Researcher: The target is a bacterial AtuA-like ferredoxin-fold domain-containing protein: MKLREIAHSRTGDKGNISNVSLIVFNEEDYRLIEEKVTTKVVKEWFKDIVHGEVKRYELPKLGALNFVMDKALGGGVTRSLALDKHGKSLSAALLEMEI

The starting binder is a nanobody, numbered sequentially: EVQLVESGGGVVQPGGSLRLSCAASGFTISENVMYWYRQAAGIERELIASIFENGRTRYADSVKGRFTISRDNSENTMYLQMNSLRAEDTGLYYCVKWDYDGIGPEDDLLVWGQGTLVTVSS

In silico complex, binder last:
């Protein structure tokens, strides 16, 4: 099952930090993403472009997770442009993850 | 500048109806996840309704079947239609926007309006 079937996602940026939100459409799916979409899983999913730590904020009342990634698209990550040439954002790529 | 201005609150008898409005400026409502929260005295703020960019909606069990969230994209305005109101629905109702650039805990991820007071009393 792809994440896009159960959740919405958007990318934000602030300086060298990128964040990717993951917000379930139905509150009953929050426990599933909380269990399956860990920082380890996200870091592996983006291993070619994420160079720093991945931090996860849990927002259960909102049915949401927010992933904060240092230097995902900033800093010395010029090769991340190769990923962007496919027209995909971090959030669009995240939503393709199978769980 | 992002602004959220709620209106339509007031005093209503149990079983009555109210329609709340949230006029937004500085951003486009249809491009954002939008929420209604409420807060009764002495209680934490409660998320009661959500509307996603694609038009999907979500409701807390406490209001499901009685409240309807909607929006008018041409007026850049979100609404909450409240029917079959009960005394426990009394509180301050907030229009809230998800801040996609937020990078911290929940307090950093939400932009709040000033609130509009709803009082349900006989």
């Amino acid at each position: 099952m792809k994440l896009r079937e159960i959740a919405h996602s958007r990318t934000g940026d602030k300086g060298n930090i990128s964040n990717v939100s993951l917000i379930v459409f139905n509150e009953e799916d929050y426990r599933l993403i909380e269990e399956k979409v860990t920082t380890k899983v996200v870091k592996e999913w983006f291993k070619d472009i994420v160079h720093g730590e991945v931090k996860r904020y849990e927002l259960p009342k909102l049915g949401a997770l927010n992933f904060v990634m240092d230097k995902a698209l900033g800093g010395g990550v010029t090769r991340s442009l190769a990923l962007d040439k496919h027209g995909k954002s971090l959030s669009a790529a995240l939503l393709e993850m199978e769980i | 500048e992002v602004q959220l201005v709620e209106s339509g609150g007031g005093v209503v008898q149990p079983g009555g109806s109210l329609r709340l409005s949230c006029a937004a400026s500085g951003f486009t409502i249809s491009e954002n996840v939008m929420y209604w929260y409420r807060q009764a005295a002495g209680i934490e703020r409660e998320l009661i309704a959500s509307i996603f960019e694609n038009g999907r909606t979500r409701y807390a069990d406490s209001v499901k079947g009685r409240f309807t969230i909607s929006r008018d994209n041409s007026e850049n305005t979100m609404y909450l239609q409240m029917n079959s109101l009960r005394a426990e629905d009394t509180g301050l109702y907030y229009c809230v926007k998800w801040d996609y650039d937020g990078i911290g805990p929940e307090d950093d991820l939400l932009v709040w309006g000033q609130g509009t007071l709803v009082t349900v009393s006989s």

Modeller: All structures and outcomes here are computed predictions, with no experimental check.

Researcher: What comes of giving the binder aspartate in place of Glu31 and tryptophan in place of Tyr100?

Modeller: Predicted affinity is about the same, so the starting design remains the baseline. Residue 31 hydrogen-bonds to target Arg10 through its backbone, which aspartate preserves. Tryptophan loses tyrosine's hydrogen bond to target His8 but lies against His8, Arg10 and Ile23, which may compensate.

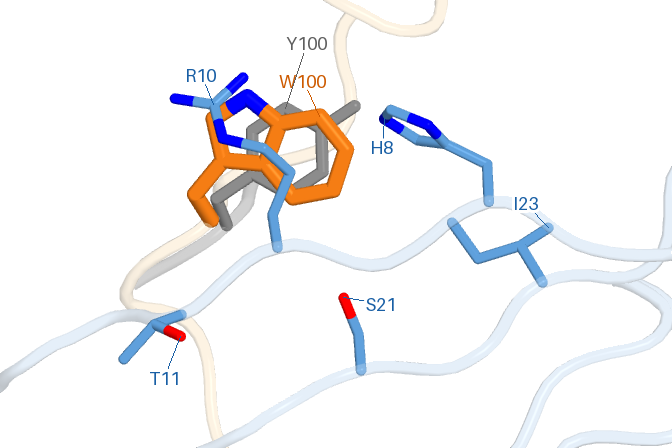
Tryptophan (orange) in place of Tyr100 (gray), with target His8, Arg10 and Ile23 (blue). In every panel, a dashed line is a polar contact in that particular model; some don't hold up in repeat predictions, and the text doesn't count them.

Researcher: And glycine in place of Trp98?

Modeller: It underperforms in silico. The tryptophan covers a largely hydrophobic target patch of Ser21, Ile23, Leu59, Leu62 and Ala64. Glycine has no side chain to bury there, which probably explains why no reliable binding arrangement emerges.

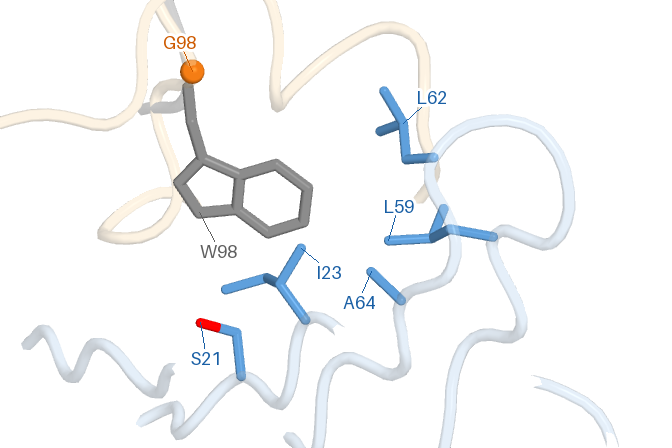
Glycine in place of Trp98, with target Ile23, Leu59 and Leu62.

Researcher: What about threonine in place of Tyr35 with valine in place of Arg58?

Modeller: Together they are expected to reduce affinity sharply. Tyr35 rests on target Leu62, while Arg58 hydrogen-bonds to the target backbone at Val24 and Leu62, which valine's side chain cannot do. The variant cannot be placed confidently, and either substitution could be responsible.

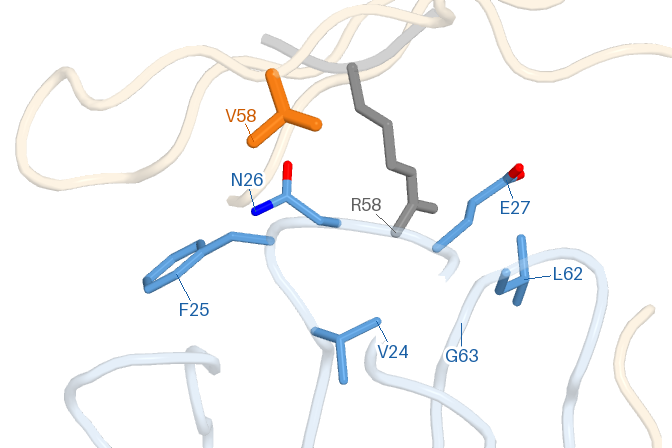
Valine in place of Arg58, with target Val24, Asn26 and Leu62.

Researcher: Leucine in place of Phe52, plus lysine in place of Gly104?

Modeller: This variant underperforms in silico. Phe52 spans target His8, Ile23 and Phe25, whereas leucine reaches only Phe25. Gly104 grazes the target, and lysine finds no stable partner. Binder Tyr100 also loses its hydrogen bond to His8.

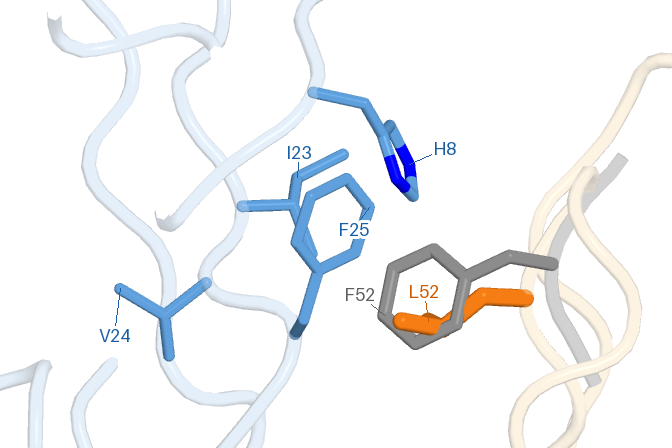
Leucine in place of Phe52, with target His8, Ile23 and Phe25.

Researcher: How about aspartate in place of Glu53 and alanine in place of Gly102?

Modeller: The pair is expected to enhance affinity and becomes the baseline. The shorter acid keeps the hydrogen bond to target His8 and the salt bridge to Arg10. Residue 102's backbone now bonds to target Asn19 as well as Asn66. Binder Val33 and Asn54 also settle against target His8 and Phe25, respectively. That suggests a closer fit, though neither substitution can take sole credit.

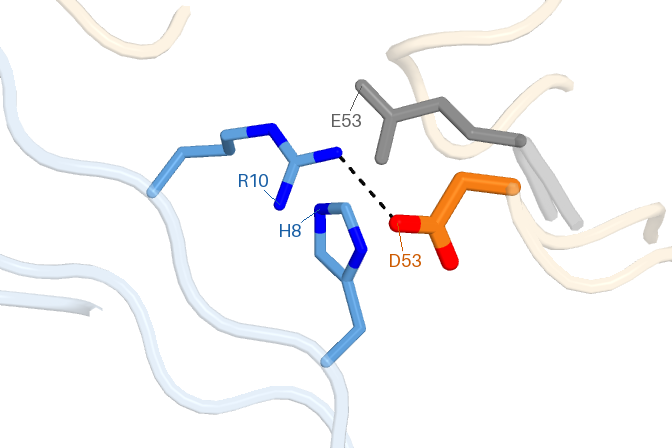
Aspartate in place of Glu53, with target His8 and Arg10.

Researcher: On that baseline, aspartate in place of Asn32 and methionine in place of Tyr100?

Modeller: They are expected to reduce affinity. Asn32 has no steady partner, and aspartate only brushes target Arg10. Methionine still leans on Arg10 but gives up tyrosine's contacts with target His8 and Asn19, a plausible cost.

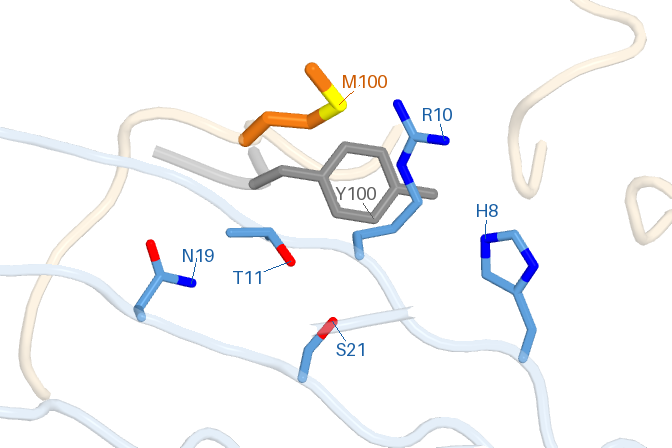
Methionine in place of Tyr100, with target His8, Arg10 and Asn19.

Researcher: What does glutamate in place of Phe52 do?

Modeller: It underperforms badly in silico. The ring sits against target His8, Ile23, Val24 and Phe25, while glutamate scarcely reaches His8. The binder shifts, and its Asp53 and Tyr100 lose their hydrogen bonds to His8. A charge probably suits this mostly nonpolar surface poorly.

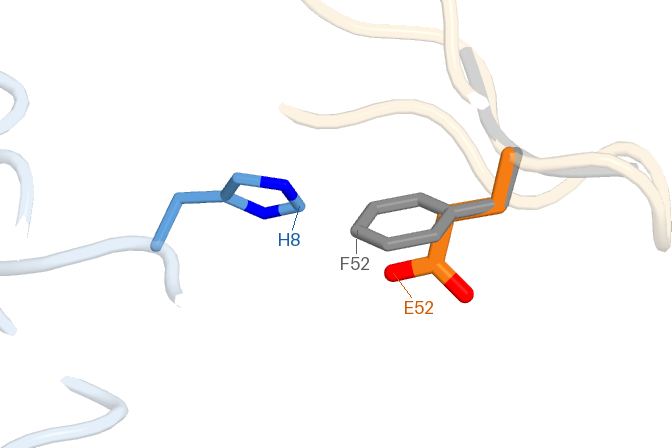
Glutamate in place of Phe52 near target His8, with the old binder overlaid on the new pose.

Researcher: Valine in place of Glu31, with asparagine in place of Asp101?

Modeller: Expected affinity hardly moves, and the baseline stays. Valine keeps the backbone bond to target Arg10, and asparagine keeps the bond to target Asp13's backbone, so neither negative charge seems essential.

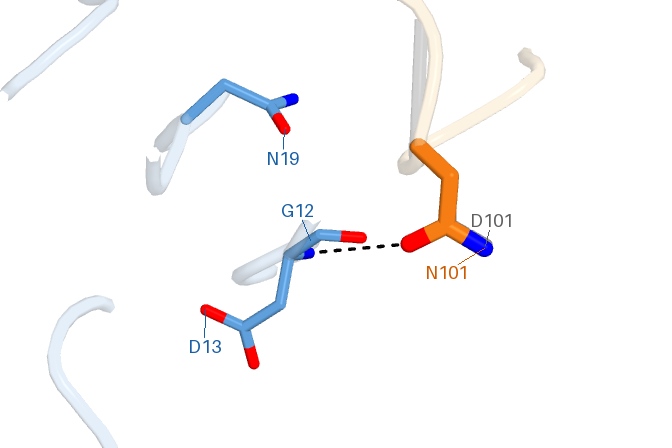
Asparagine in place of Asp101, with target Gly12, Asp13 and Asn19.

Researcher: And isoleucine in place of Tyr100?

Modeller: That is expected to reduce affinity. Isoleucine touches target Arg10 and Thr11 and keeps the backbone bond to Asn19, but loses His8. Binder Val33, Phe52 and Asn54 also shed contacts, and gains elsewhere apparently fall short of compensating.

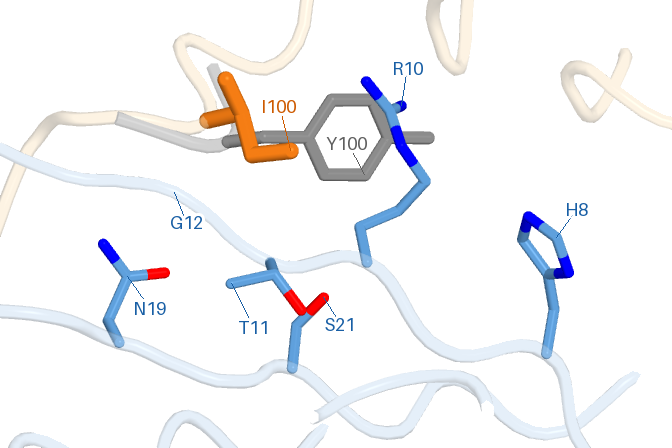
Isoleucine in place of Tyr100, with target His8, Arg10 and Thr11.

Researcher: What about proline in place of Asn32 and serine in place of Phe52?

Modeller: The variant underperforms severely in silico and has no dependable placement. Small, polar serine cannot cover the surface around target Ile23 and Phe25 as phenylalanine does. Although Asn32 makes no lasting contact, proline could also distort its loop.

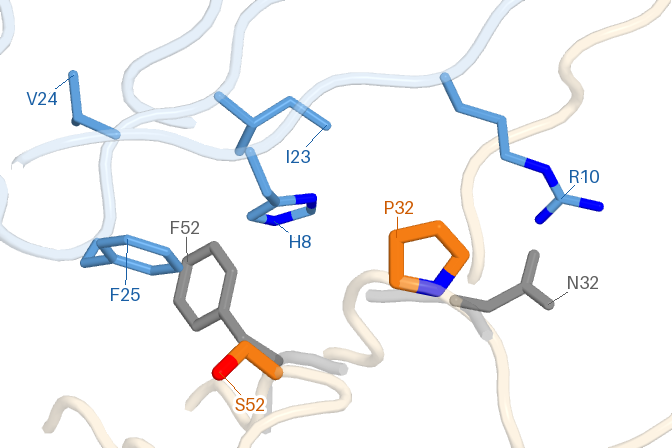
Serine in place of Phe52 and proline in place of Asn32, with target His8, Arg10 and Phe25.

Researcher: Leucine in place of Tyr35, together with glutamate in place of Tyr100?

Modeller: They roughly tie with the baseline in silico and are not kept. Leucine retains little of the contact with target Leu62. Glutamate loses target His8 but forms a salt bridge with Arg10, which may offset the missing ring.

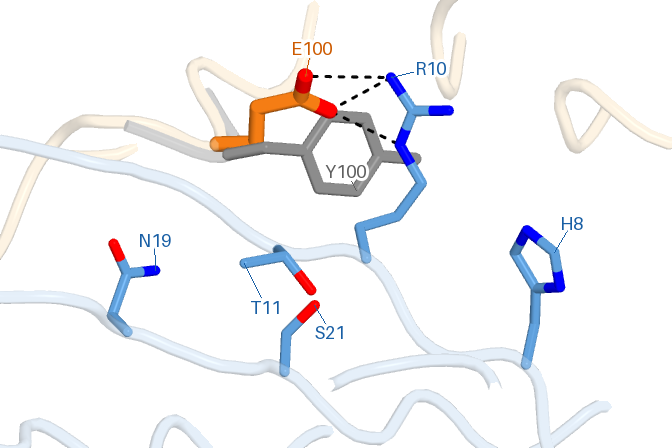
Glutamate in place of Tyr100, with target His8, Arg10 and Asn19.

Researcher: Tyrosine in place of both Asn54 and Asp101?

Modeller: This is expected to reduce affinity greatly. In the baseline, Asn54 meets target Phe25 and Asp101 bonds to target Asp13's backbone. Bulky rings may not fit at one or both sites, but the modelled complex is too uncertain to tell.

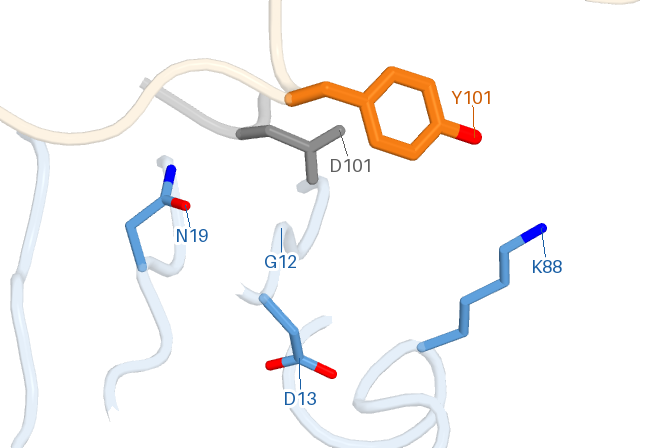
Tyrosine in place of Asp101, with target Gly12, Asp13 and Asn19.

Researcher: How do phenylalanine in place of Tyr100 and glycine in place of Ile103 fare?

Modeller: Predicted affinity is essentially level, so the baseline stands. Phenylalanine stays against target His8 and Arg10 without the hydroxyl's hydrogen bond. Glycine gives up isoleucine's packing against target Lys14, Ile17 and Val68. New backbone bonds from binder Asp101 and Gly104 to target Asn19 and Asn66 may balance the losses.

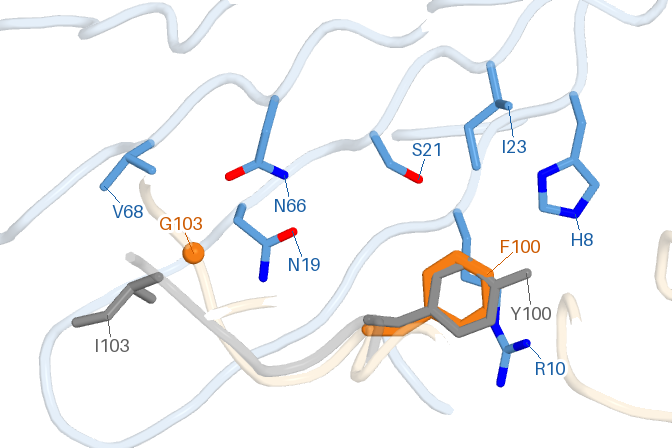
Phenylalanine in place of Tyr100 and glycine in place of Ile103, with target His8, Arg10 and Val68.

Researcher: Aspartate in place of Glu31, now with asparagine in place of Pro105?

Modeller: This variant outperforms in silico and becomes the baseline. The backbone bond to target Arg10 persists. Asparagine drops proline's contact with target Tyr57 and only skims Leu59, but binder Ile103 now meets Tyr57 and binder Trp98 meets Leu59. Removing proline may let the loop settle, although the two substitutions are not separated.

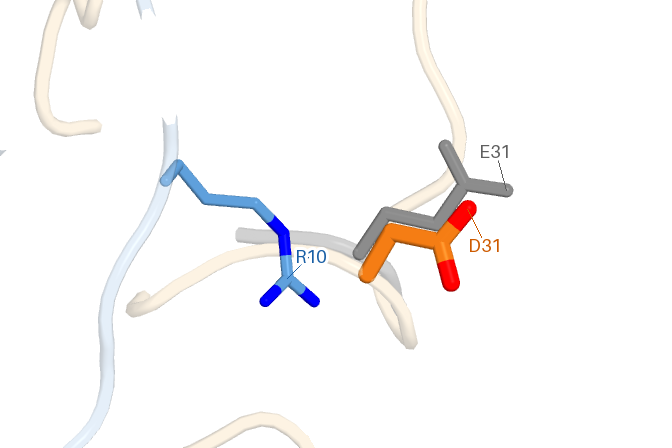
Aspartate in place of Glu31, with target Arg10.

Researcher: And proline in place of Asp53?

Modeller: It is expected to enhance affinity and is carried forward. Proline stays against target His8 while forfeiting the hydrogen bond to it and the salt bridge with Arg10. The contacts do not explain the gain; perhaps proline steadies a favorable loop shape.

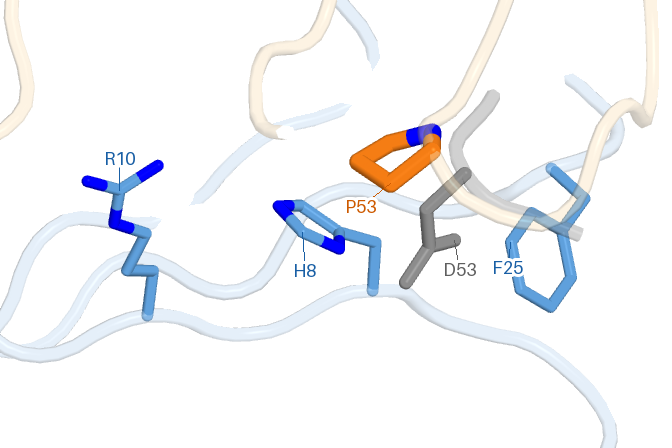
Proline in place of Asp53, with target His8, Arg10 and Phe25.

Researcher: What about phenylalanine in place of Tyr100 with serine in place of Gly104?

Modeller: In silico, it underperforms by a wide margin. Phenylalanine keeps target Arg10 and gains a backbone bond to Asn19, but loses His8. Serine, like glycine, only grazes target Tyr57. Nearby, binder Asp101 loses its bond to target Asp13, and binder Ile103 leaves Tyr57.

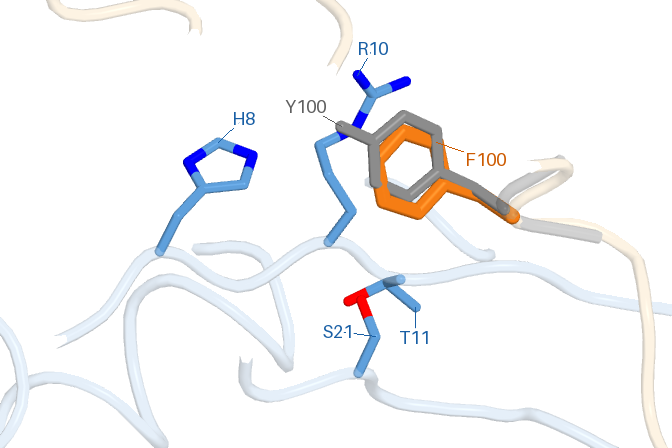
Phenylalanine in place of Tyr100, with target His8, Arg10 and Thr11.

Researcher: And phenylalanine in place of Tyr100 alone?

Modeller: It is expected to reduce affinity too, though less steeply. The contacts with target His8 and Ile103's contact with target Tyr57 again disappear, suggesting that the hydroxyl helps position the ring in this baseline. The comparison also implies that serine adds to the previous variant's loss, perhaps by restricting the backbone.

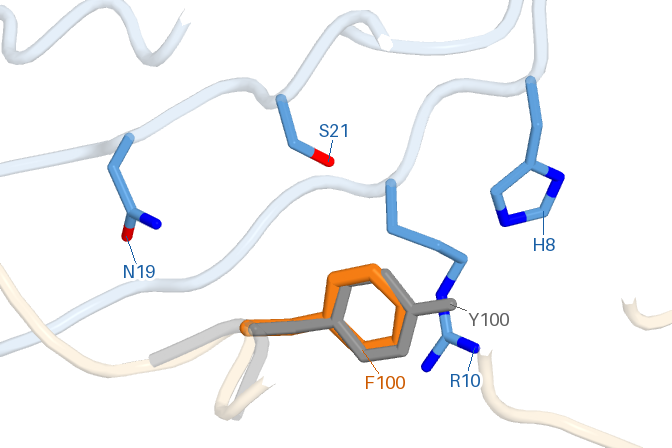
Phenylalanine in place of Tyr100, with target His8, Arg10 and Asn19.

Researcher: Aspartate in place of Asn105?

Modeller: No real change in affinity is expected, and asparagine stays. Both residues make only glancing contact with target Tyr57 and Leu59, so the charge has little to engage. Binder Glu106 leaves target Leu62 without evident cost.

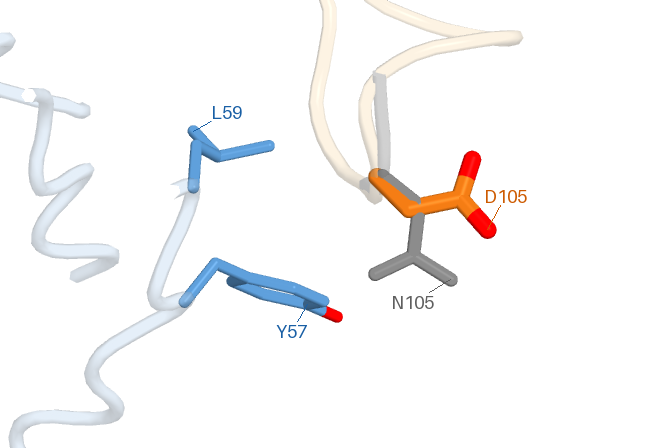
Aspartate in place of Asn105, with target Tyr57 and Leu59.

Researcher: Which design comes out best overall?

Modeller: The one with aspartate in place of Glu31, proline in place of Glu53, alanine in place of Gly102 and asparagine in place of Pro105. It far outperforms the start in silico, with moderate confidence in its predicted interface: EVQLVESGGGVVQPGGSLRLSCAASGFTISDNVMYWYRQAAGIERELIASIFPNGRTRYADSVKGRFTISRDNSENTMYLQMNSLRAEDTGLYYCVKWDYDAIGNEDDLLVWGQGTLVTVSS

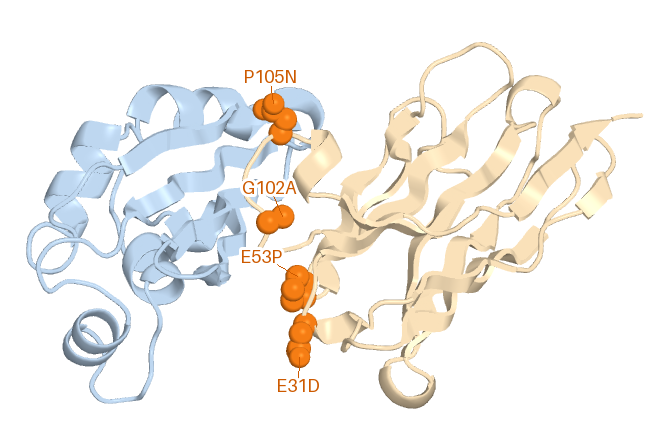
The final complex, with the target pale blue, the binder pale orange and the changed side chains as orange spheres.

Researcher: So what does this target want from a binder?

Modeller: The predictions favor large aromatics on its hydrophobic surfaces: binder Phe52 against target Ile23 and Phe25, and binder Trp98 against target Ile23, Leu59 and Leu62. They also favor keeping binder Tyr35 and Arg58 beside target Leu62, although that evidence comes from a paired substitution.

At binder position 100, tyrosine links target His8 and Arg10. Tryptophan, glutamate and phenylalanine each break even in one pairing, but isoleucine and phenylalanine fall short alone. Proline is preferred at 53, even at the cost of a salt bridge. Ala102 and Asn105 each belong to a favorable pair, while position 31 bonds through its backbone and tolerates different side chains.

The predictions argue against shrinking or charging Phe52, stripping away Trp98's ring, putting tyrosines at both 54 and 101, and probably replacing Gly104.